# Substitutions in a nanobody against head decoration protein D

The target was bacteriophage lambda head decoration protein D, from Cetobacterium.

Target sequence: MKKTEIKTKVLVAGNDITPTTYKMPCTAGEYKSGTIVEWDTSTKKMKPATAAANMFGIIVEDITVGENGMALVYVTGRFDFTECIIPTVHGESKLDYQIKGKEIGIFFAE

Starting nanobody, numbered sequentially along its chain: DVQLQASGGGSVQAGGSLRLSCVASQNISSFDFVGWYRQVPGSQRERVALIPKDQNIYAGSVEGRFTISRDNAKNSIYLQMNNLKPEDSAVYYCRAFDKNSYWGQGTQVTVSS

A model of the two together, with the target as the first chain:
């Protein structure tokens, strides 16, 4: 039986913009690579984004974050939107993320 | 009621360098983020670089050409811009953020080819 190659998630979608990361405090929980995150001003921690307009950055790699734990977050770069994890928000689309992304230096490929 | 005063802009030839400064009226160490943004007329303001509360320097923004830093003792935020290109021409704004955003009035950077 041939060994089937496991497809690796390829979140970074180009080399025209060098990705930039910050290590950020995050609410406790499991985060997958590509999870779009926002800053929660009440807890002073990152959490999964609730809307495109709140996007801060993108989780770099799969990680389980404990209490007062940290995760690496992309804040600049070009990414494959199909590899991102976003909330379900009625009326939002890729375009909403592209608009917010342009404001903060996060760009999405096709 | 935080006031931010940005300075250091000006005209420079492509390939040149500029250092922007931003002085706050109060202690900047308590803000969640401080940073630099820029705006070309007719476009939305874009994030150039930022530093979270617990860091004092970050290199590598804008193709590795810009370094943001801060000096909490001087209540100051800096943007070192190297190898400038005409497309870097914009008004540059400093920002401090906690529950509210506080913006400087901006300083013009013009890069000629």
């Amino acid at each position: 039986m041939k060994k089937t190659e496991i497809k690796t998630k390829v979140l970074v979608a180009g080399n025209d913009i060098t990705p930039t990361t910050y290590k950020m405090p995050c609410t406790a929980g499991e985060y997958k690579s590509g999870t779009i995150v926002e800053w929660d001003t009440s807890t002073k921690k990152m959490k999964p984004a609730t809307a495109a307009a709140n996007m801060f950055g993108i989780i770099v790699e799969d990680i389980t974050v404990g209490e007062n734990g940290m995760a690496l977050v992309y804040v600049t770069g070009r990414f494959d939107f199909t590899e991102c994890i976003i909330p379900t928000v009625h009326g939002e689309s890729k375009l909403d993320y592209q608009i917010k992304g342009k404001e903060i230096g996060i760009f999405f490929a096709e | 009621d935080v006031q931010l005063q940005a300075s250091g802009g000006g005209s420079v030839q492509a390939g040149g360098s500029l250092r922007l400064s931003c002085v706050a009226s109060q202690n900047i160490s308590s803000f969640d983020f401080v940073g630099w943004y820029r705006q070309v007329p007719g476009s939305q303001r874009e994030r150039v670089a930022l530093i979270p509360k617990d860091q004092n320097i970050y290199a590598g923004s804008v193709e590795g050409r810009f370094t943001i830093s801060r000096d909490n003792a001087k209540n100051s935020i800096y943007l070192q811009m190297n190898n400038l290109k005409p497309e870097d021409s914009a008004v540059y704004y400093c920002r401090a953020f906690d529950k509210n955003s506080y913006w400087g009035q901006g300083t013009q950077v013009t890069v000629s080819s």

All structures and binding outcomes described here were predicted by computation, and none was measured in an assay.

## CDR2 and its neighbouring loops

Round 1 put histidine in place of Leu50, tryptophan in place of Ile51 and valine in place of Tyr58. All three binder residues had met target Tyr22, Ile51 only marginally; Leu50 also lay against target Phe56, and Tyr58 against Thr20. The predicted effect on binding was strongly negative. No reliable pose emerged, possibly because packing around Tyr22 was disrupted, and the starting design was kept.

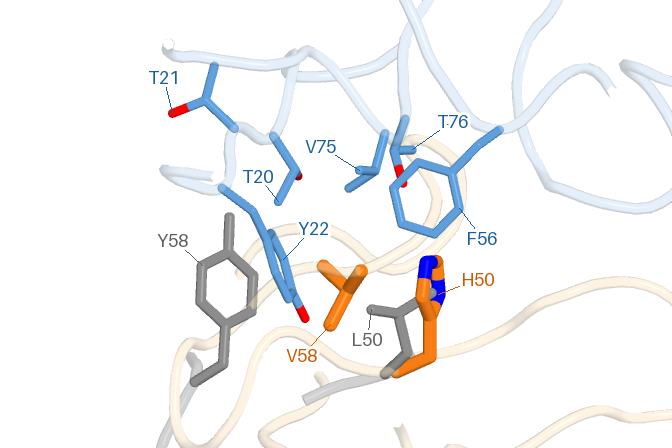
Histidine for Leu50 and valine for Tyr58, overlaid on the earlier pose near target Thr20, Tyr22 and Phe56, with old side chains gray, new ones orange and target residues blue. Each close-up shows one of several predicted models, with close polar atoms joined by dashes; the discussion ignores those that don't recur across predictions.

Round 2 put isoleucine in place of Pro52, which had touched target Tyr22 and Met24, and glutamine in place of Phe97, which had touched target Thr41. Modelled interaction was strongly favoured, and both were carried forward. In a shifted pose, Ile52 lay against target Met24 and Trp39, while Gln97 had no stable partner. Binder Gln44 and Gln55 gained hydrogen bonds to the target backbone at Ile99 and Lys23, although Leu50 lost its bond to Tyr22. Isoleucine plausibly suited the nonpolar patch, but its contribution was not isolated.

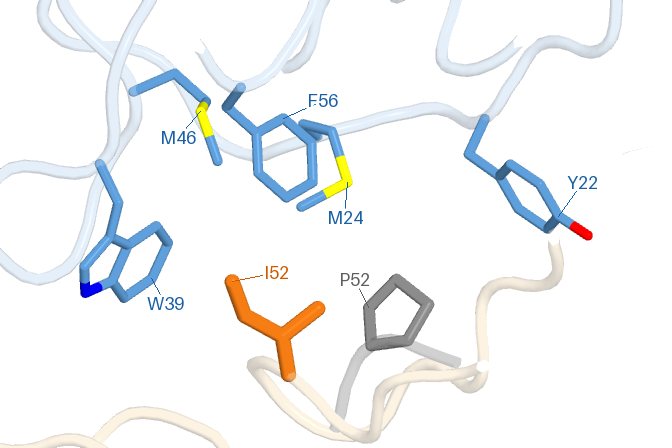
Isoleucine in place of Pro52, near target Tyr22, Met24, Trp39 and Phe56.

Round 3 put threonine in place of Ile52 and arginine in place of Lys53. Both old residues had contacted target Trp39, along with Met24 and Pro25 respectively. The binder was predicted to attach far less firmly than the best design so far. Its placement was uncertain; the smaller, polar threonine may have covered the patch poorly.

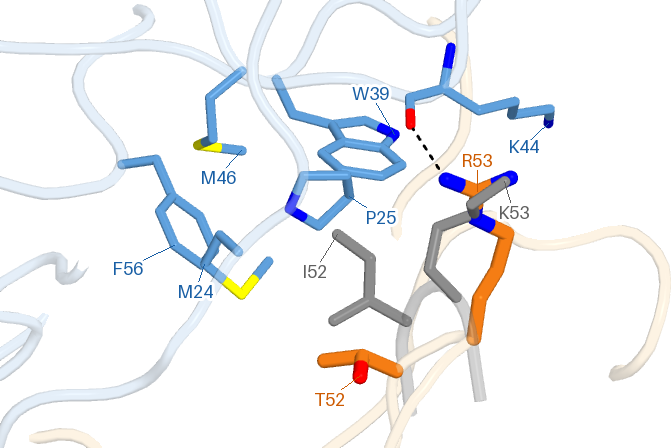
Threonine for Ile52 and arginine for Lys53, near target Met24, Pro25 and Trp39.

Round 4 put valine in place of Asp32 and tryptophan in place of Lys53. Both old residues had touched target Trp39, and Asp32 had hydrogen-bonded to it while forming a salt bridge with target Lys44. The computed effect was strongly negative, with no dependable pose. Valine can make neither polar interaction, and tryptophan may have crowded the site.

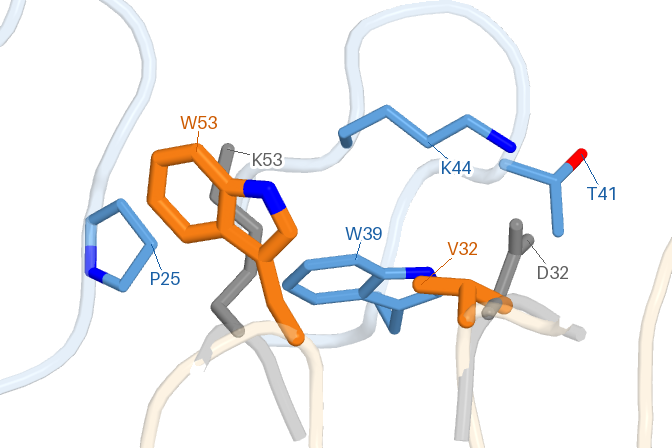
Valine for Asp32 and tryptophan for Lys53, overlaid on the earlier pose near target Trp39 and Lys44.

Round 5 put proline in place of both Lys53, which had lain against target Pro25 and Trp39, and Asn56, which had grazed target Tyr22. Predicted interaction was strongly favoured, and both prolines were retained. Pro53 rested on Trp39, Pro56 still grazed Tyr22, and binder Ile52 now reached target Phe56. Proline restricts backbone motion, so the pair may have held CDR2 in a suitable shape.

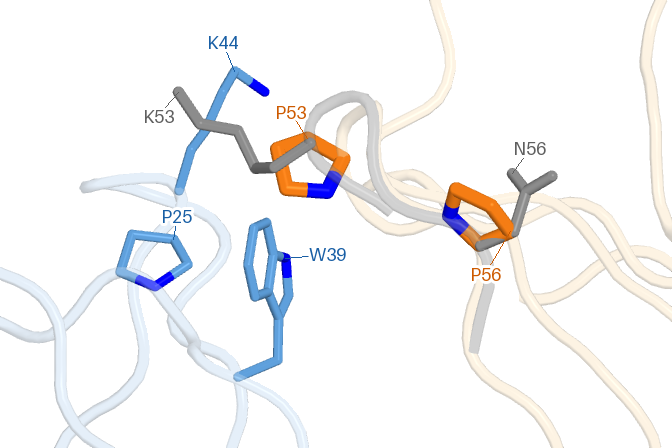
Prolines in place of Lys53 and Asn56, with target Pro25, Trp39 and Lys44.

## The target strand around Tyr22 and Lys23

Round 6 put phenylalanine in place of Gln55, which had bonded to the backbone of target Lys23, and glycine in place of Asn100, which had no lasting contact. The binder was expected to attach far less firmly. Neither new residue engaged the target, and binder Asp32 lost its hold on target Trp39. Phenylalanine's side chain cannot replace glutamine's hydrogen bond, which probably contributed.

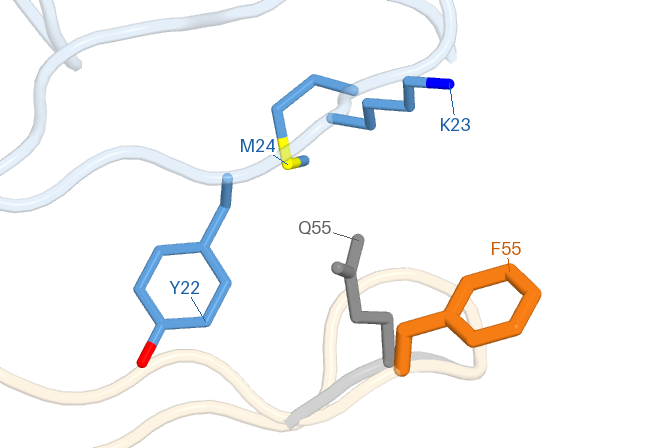
Phenylalanine in place of Gln55, near target Tyr22, Lys23 and Met24.

Round 7 put tyrosine in place of Phe33, methionine in place of Ile57 and histidine in place of Tyr58. Phe33 had touched target Trp39, Ile57 had touched Tyr22 and Phe56, and Tyr58's backbone had bonded to Tyr22. The predicted effect was roughly neutral, and the variant was not adopted. Those contacts all persisted, with Met57 also reaching target Val75. Similar chemistry at 33 and 57, and a bond needing no side chain at 58, likely explained the tolerance.

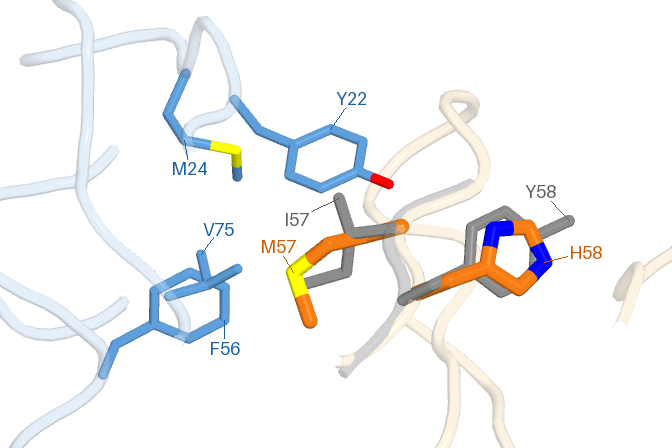
Methionine for Ile57 and histidine for Tyr58, near target Tyr22, Phe56 and Val75.

Round 8 put valine in place of Gln55, arginine in place of Ile57 and leucine in place of Ala59. Their respective target partners had been Lys23, the Tyr22 and Phe56 pair, and, faintly, Thr76. Modelled interaction was strongly disfavoured, and no clear pose was found. A lost hydrogen bond and a charge at a nonpolar site were both plausible causes.

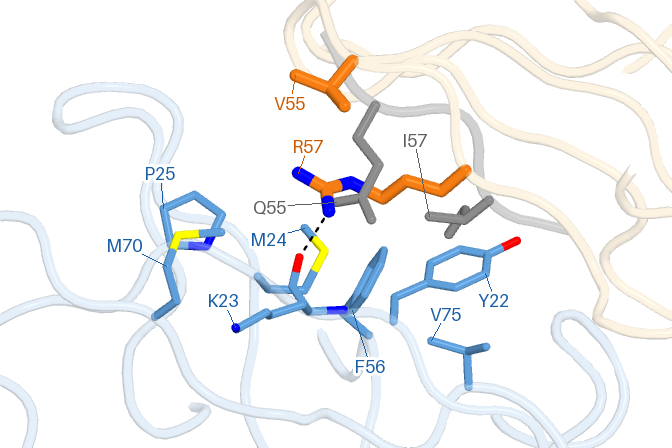
Arginine for Ile57 and valine for Gln55, near target Tyr22, Lys23 and Phe56.

Round 9 put serine in place of both Leu50 and Ala59, which had only brushed target Phe56 and Thr76 respectively. The binder was predicted to attach far less firmly. Ser50 had no stable partner, Ser59 skimmed target Thr20 and Thr76, and binder Gln44 and Gln55 lost their bonds to the target backbone. The old contacts were so slight that the damage was probably indirect.

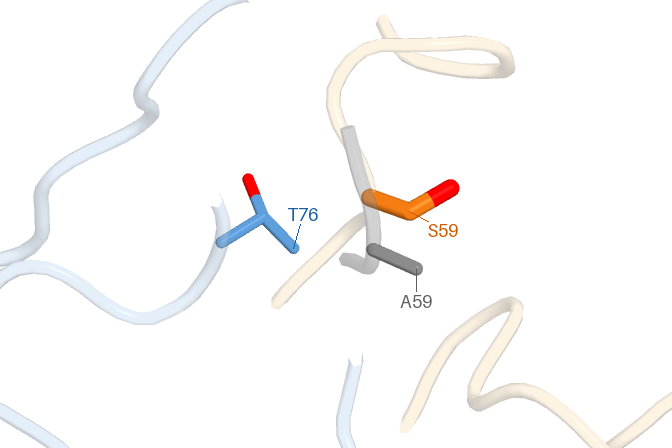
Serine in place of Ala59, near target Thr76.

## The Trp39 patch and the adjoining strands

Round 10 put phenylalanine in place of Pro53, leucine in place of Gln55 and glycine in place of Asn100. Pro53 had rested on target Trp39, Gln55 had bonded to Lys23, and Asn100 had been unengaged. The computed effect was strongly negative. The variant could not be placed reliably, perhaps because it gave up both loop rigidity and a hydrogen bond.

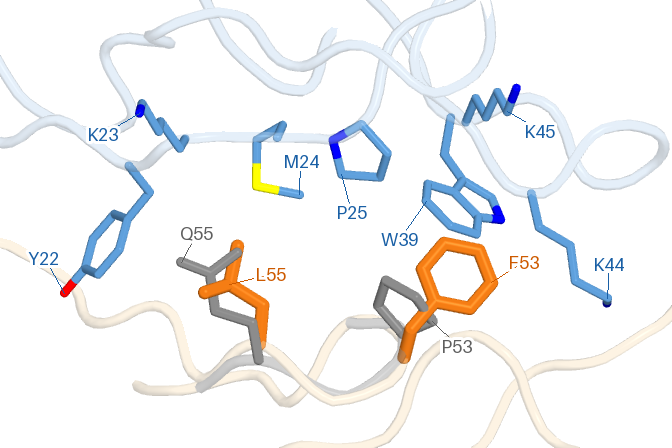
Leucine for Gln55 and phenylalanine for Pro53, overlaid on the earlier pose near target Lys23, Pro25 and Trp39.

Round 11 put phenylalanine in place of Gln97, glutamate in place of Lys99 and aspartate in place of Ser101. None of these CDR3 residues had consistently touched the target. Predicted interaction was favoured, and this became the best design so far. The restored Phe97 lay against target Trp39 and Thr41, Glu99 met Thr41, and Asp101 remained free. The added packing probably helped, although the more negative charge might also have mattered.

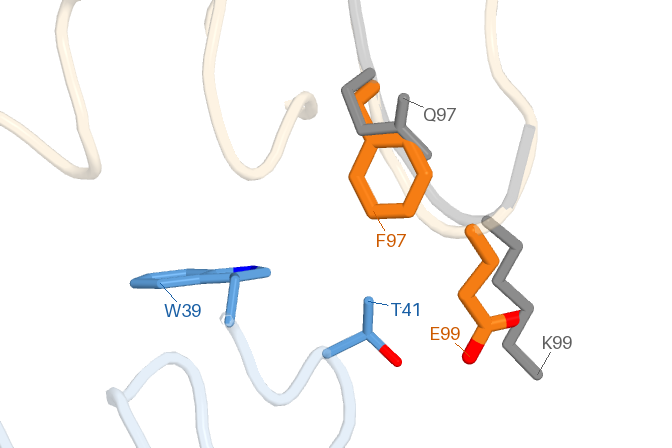
Phenylalanine for Gln97 and glutamate for Lys99, near target Trp39 and Thr41.

Round 12 put aspartate in place of Ser30, which had no stable partner, and arginine in place of Gln55, the partner of target Lys23. The binder was expected to attach far less firmly. Asp30 stayed free, while Arg55 bonded to the backbone of target Thr21 and lay against Tyr22. Binder Arg47 lost its bond to target Phe56, and Ile52 left Trp39. The new contacts apparently did not make up for those displaced.

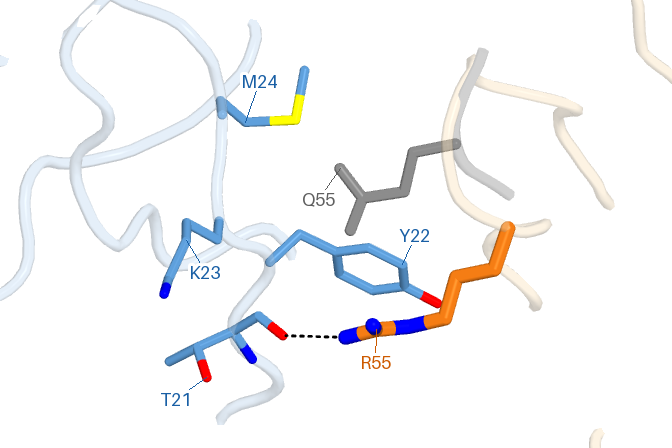
Arginine in place of Gln55, near target Thr21, Tyr22 and Lys23.

Round 13 put valine in place of Phe33, which had touched target Trp39, and arginine in place of Ile57, which had touched target Tyr22 and Phe56. The predicted effect was strongly negative, and the pose was unresolved. As in round 8, arginine may have been ill suited to the nonpolar site, though valine could have contributed.

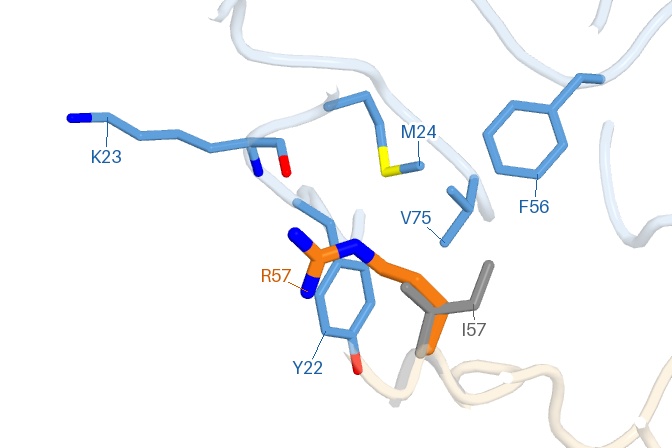
Arginine for Ile57, overlaid on the earlier pose near target Tyr22, Phe56 and Val75.

Round 14 put leucine in place of Pro53, then against target Pro25 and Trp39, and serine in place of Glu99, against target Thr41. Modelled interaction was disfavoured. Leu53 contacted target Trp39 and Lys44, and Ser99 scarcely reached Thr41. A looser CDR2 or thinner CDR3 packing could have accounted for the decline.

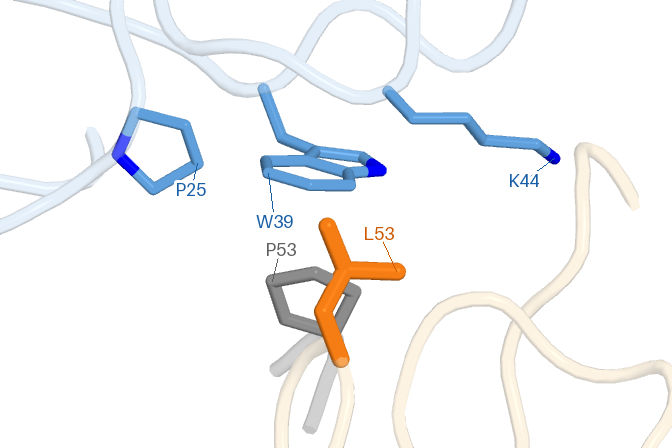
Leucine in place of Pro53, near target Pro25, Trp39 and Lys44.

Round 15 put tyrosine in place of Pro53, valine in place of Ile57 and leucine in place of Ala59. Pro53 had met target Pro25 and Trp39, Ile57 had met Tyr22 and Phe56, and Ala59 had grazed Thr76. The binder was predicted to attach far less firmly. The pose moved: Tyr53 touched Trp39 and bonded to the backbone of target Lys44, Val57 exchanged Phe56 for Val75, and Leu59 was unengaged. Binder Ile52 lost Trp39 and Gln55 lost Lys23, which likely outweighed the new bond.

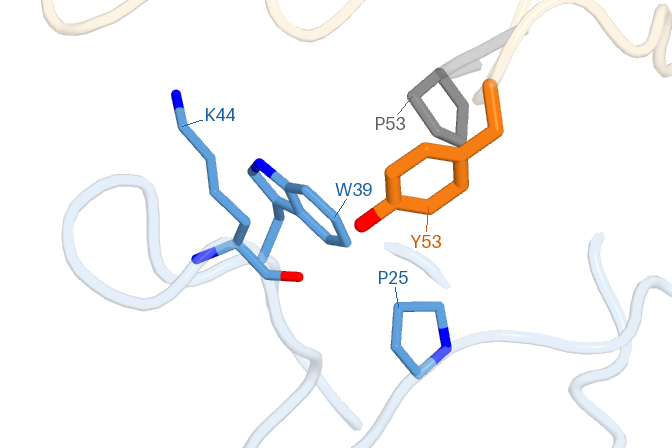
Tyrosine for Pro53 near target Pro25, Trp39 and Lys44, with the old binder overlaid on the new pose.

Round 16 put valine in place of Phe33, tyrosine in place of Phe97 and isoleucine in place of Glu99. Together the old residues had covered target Trp39 and Thr41. The computed effect was negative. Val33 still touched Trp39, but neither Tyr97 nor the binder's Ile99 held a contact, suggesting that lost CDR3 packing was part of the cost.

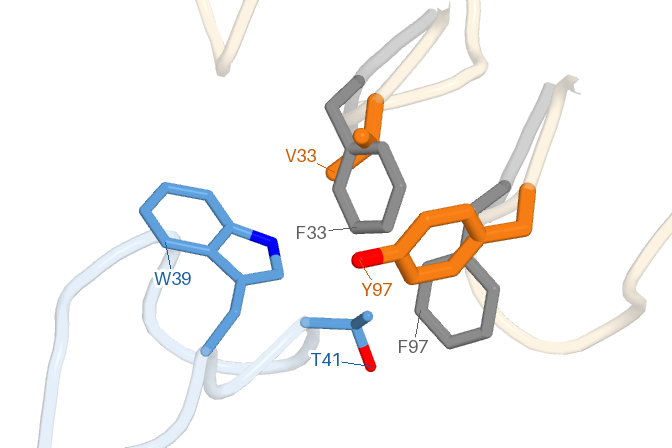
Tyrosine for Phe97 and valine for Phe33, near target Trp39 and Thr41.

Round 17 put methionine in place of Ile52, aspartate in place of Gln55 and phenylalanine in place of Tyr58. Ile52 had spanned target Met24, Trp39 and Phe56, while the others had bonded to Lys23 and Tyr22 respectively. Predicted interaction was disfavoured. Met52 and Phe58 preserved their predecessors' contacts, but Asp55 had no partner and binder Phe33 left Trp39. Aspartate, shorter and unable to donate a side-chain hydrogen bond, was a likely contributor.

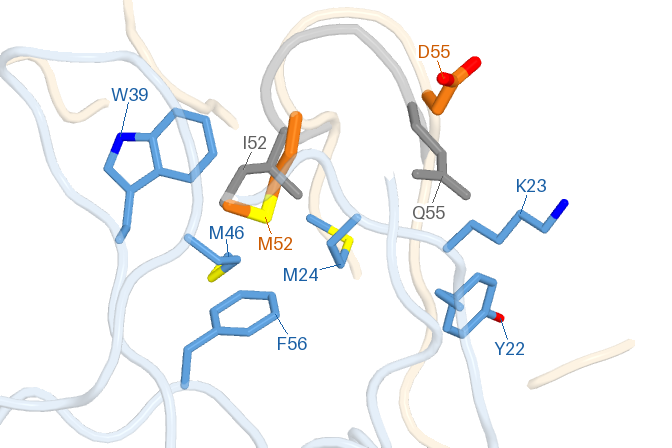
Methionine for Ile52 and aspartate for Gln55, near target Lys23, Met24, Trp39 and Phe56.

Round 18 put serine in place of Ile52, on target Met24, Trp39 and Phe56, and phenylalanine in place of Gln55, bonded to Lys23. The binder was expected to attach less firmly. Ser52 made no lasting contact, while Phe55 lay against target Met24 and Pro25. Binder Pro53 lost Trp39 and Phe97 lost Thr41. The new aromatic packing may have only partly offset the vacated patch and missing bond.

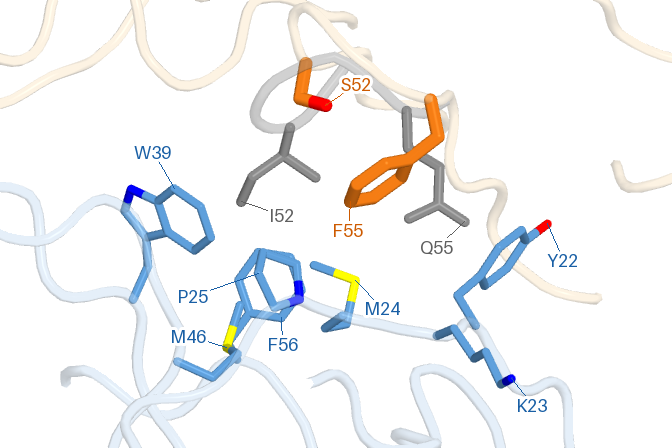
Phenylalanine for Gln55 and serine for Ile52, near target Met24, Pro25, Trp39 and Phe56.

## The whole interface

The best design overall came from round 11, and its predicted binding was far better than the starting nanobody's. It carried Ile52, Pro53, Pro56, Glu99 and Asp101, with Phe97 restored, and its interface was modelled with confidence.

Final sequence: DVQLQASGGGSVQAGGSLRLSCVASQNISSFDFVGWYRQVPGSQRERVALIIPDQPIYAGSVEGRFTISRDNAKNSIYLQMNNLKPEDSAVYYCRAFDENDYWGQGTQVTVSS

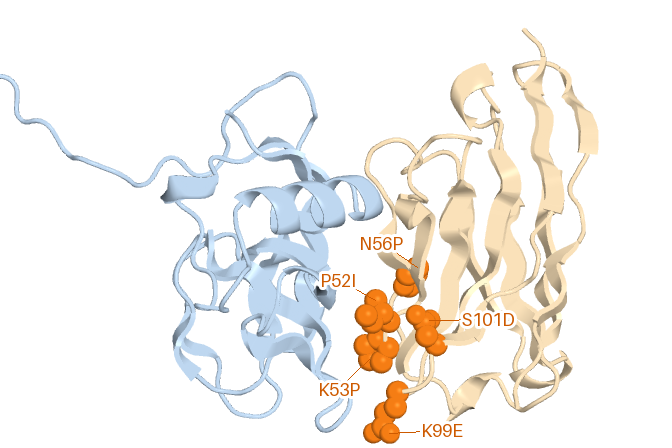
The final complex, with the target pale blue, the binder pale orange and side chains differing from the start as orange spheres.

The predictions favoured a binder with sizeable nonpolar side chains at position 52, against target Met24, Trp39 and Phe56, and at 57, against Tyr22 and Phe56. They also favoured prolines at 53 and 56, introduced only as a pair, and glutamine at 55 to bond with the backbone of target Lys23. Binder Asp32, Phe33 and Phe97 surrounded target Trp39, with Asp32 also pairing with Lys44, and Glu99 resting on Thr41. Position 58 bonded through its backbone and appeared more permissive.

Unvaried framework residues carried much of the remaining interface. Binder Arg47 bonded to the target backbone at Phe56, Val75, Glu103 and Ile104, while Tyr37 and Arg45 engaged Glu103. Binder Gln44, Gly60 and Glu63 bonded to target Ile99, Thr76 and Tyr22 respectively.

The predictions disfavoured variants with small polar residues at 52, arginine at 57, bulky replacements for Pro53 or polar replacements for Leu50, and every variant that lost Asp32 or Gln55. Because substitutions always came in groups, these preferences were inferred from combinations.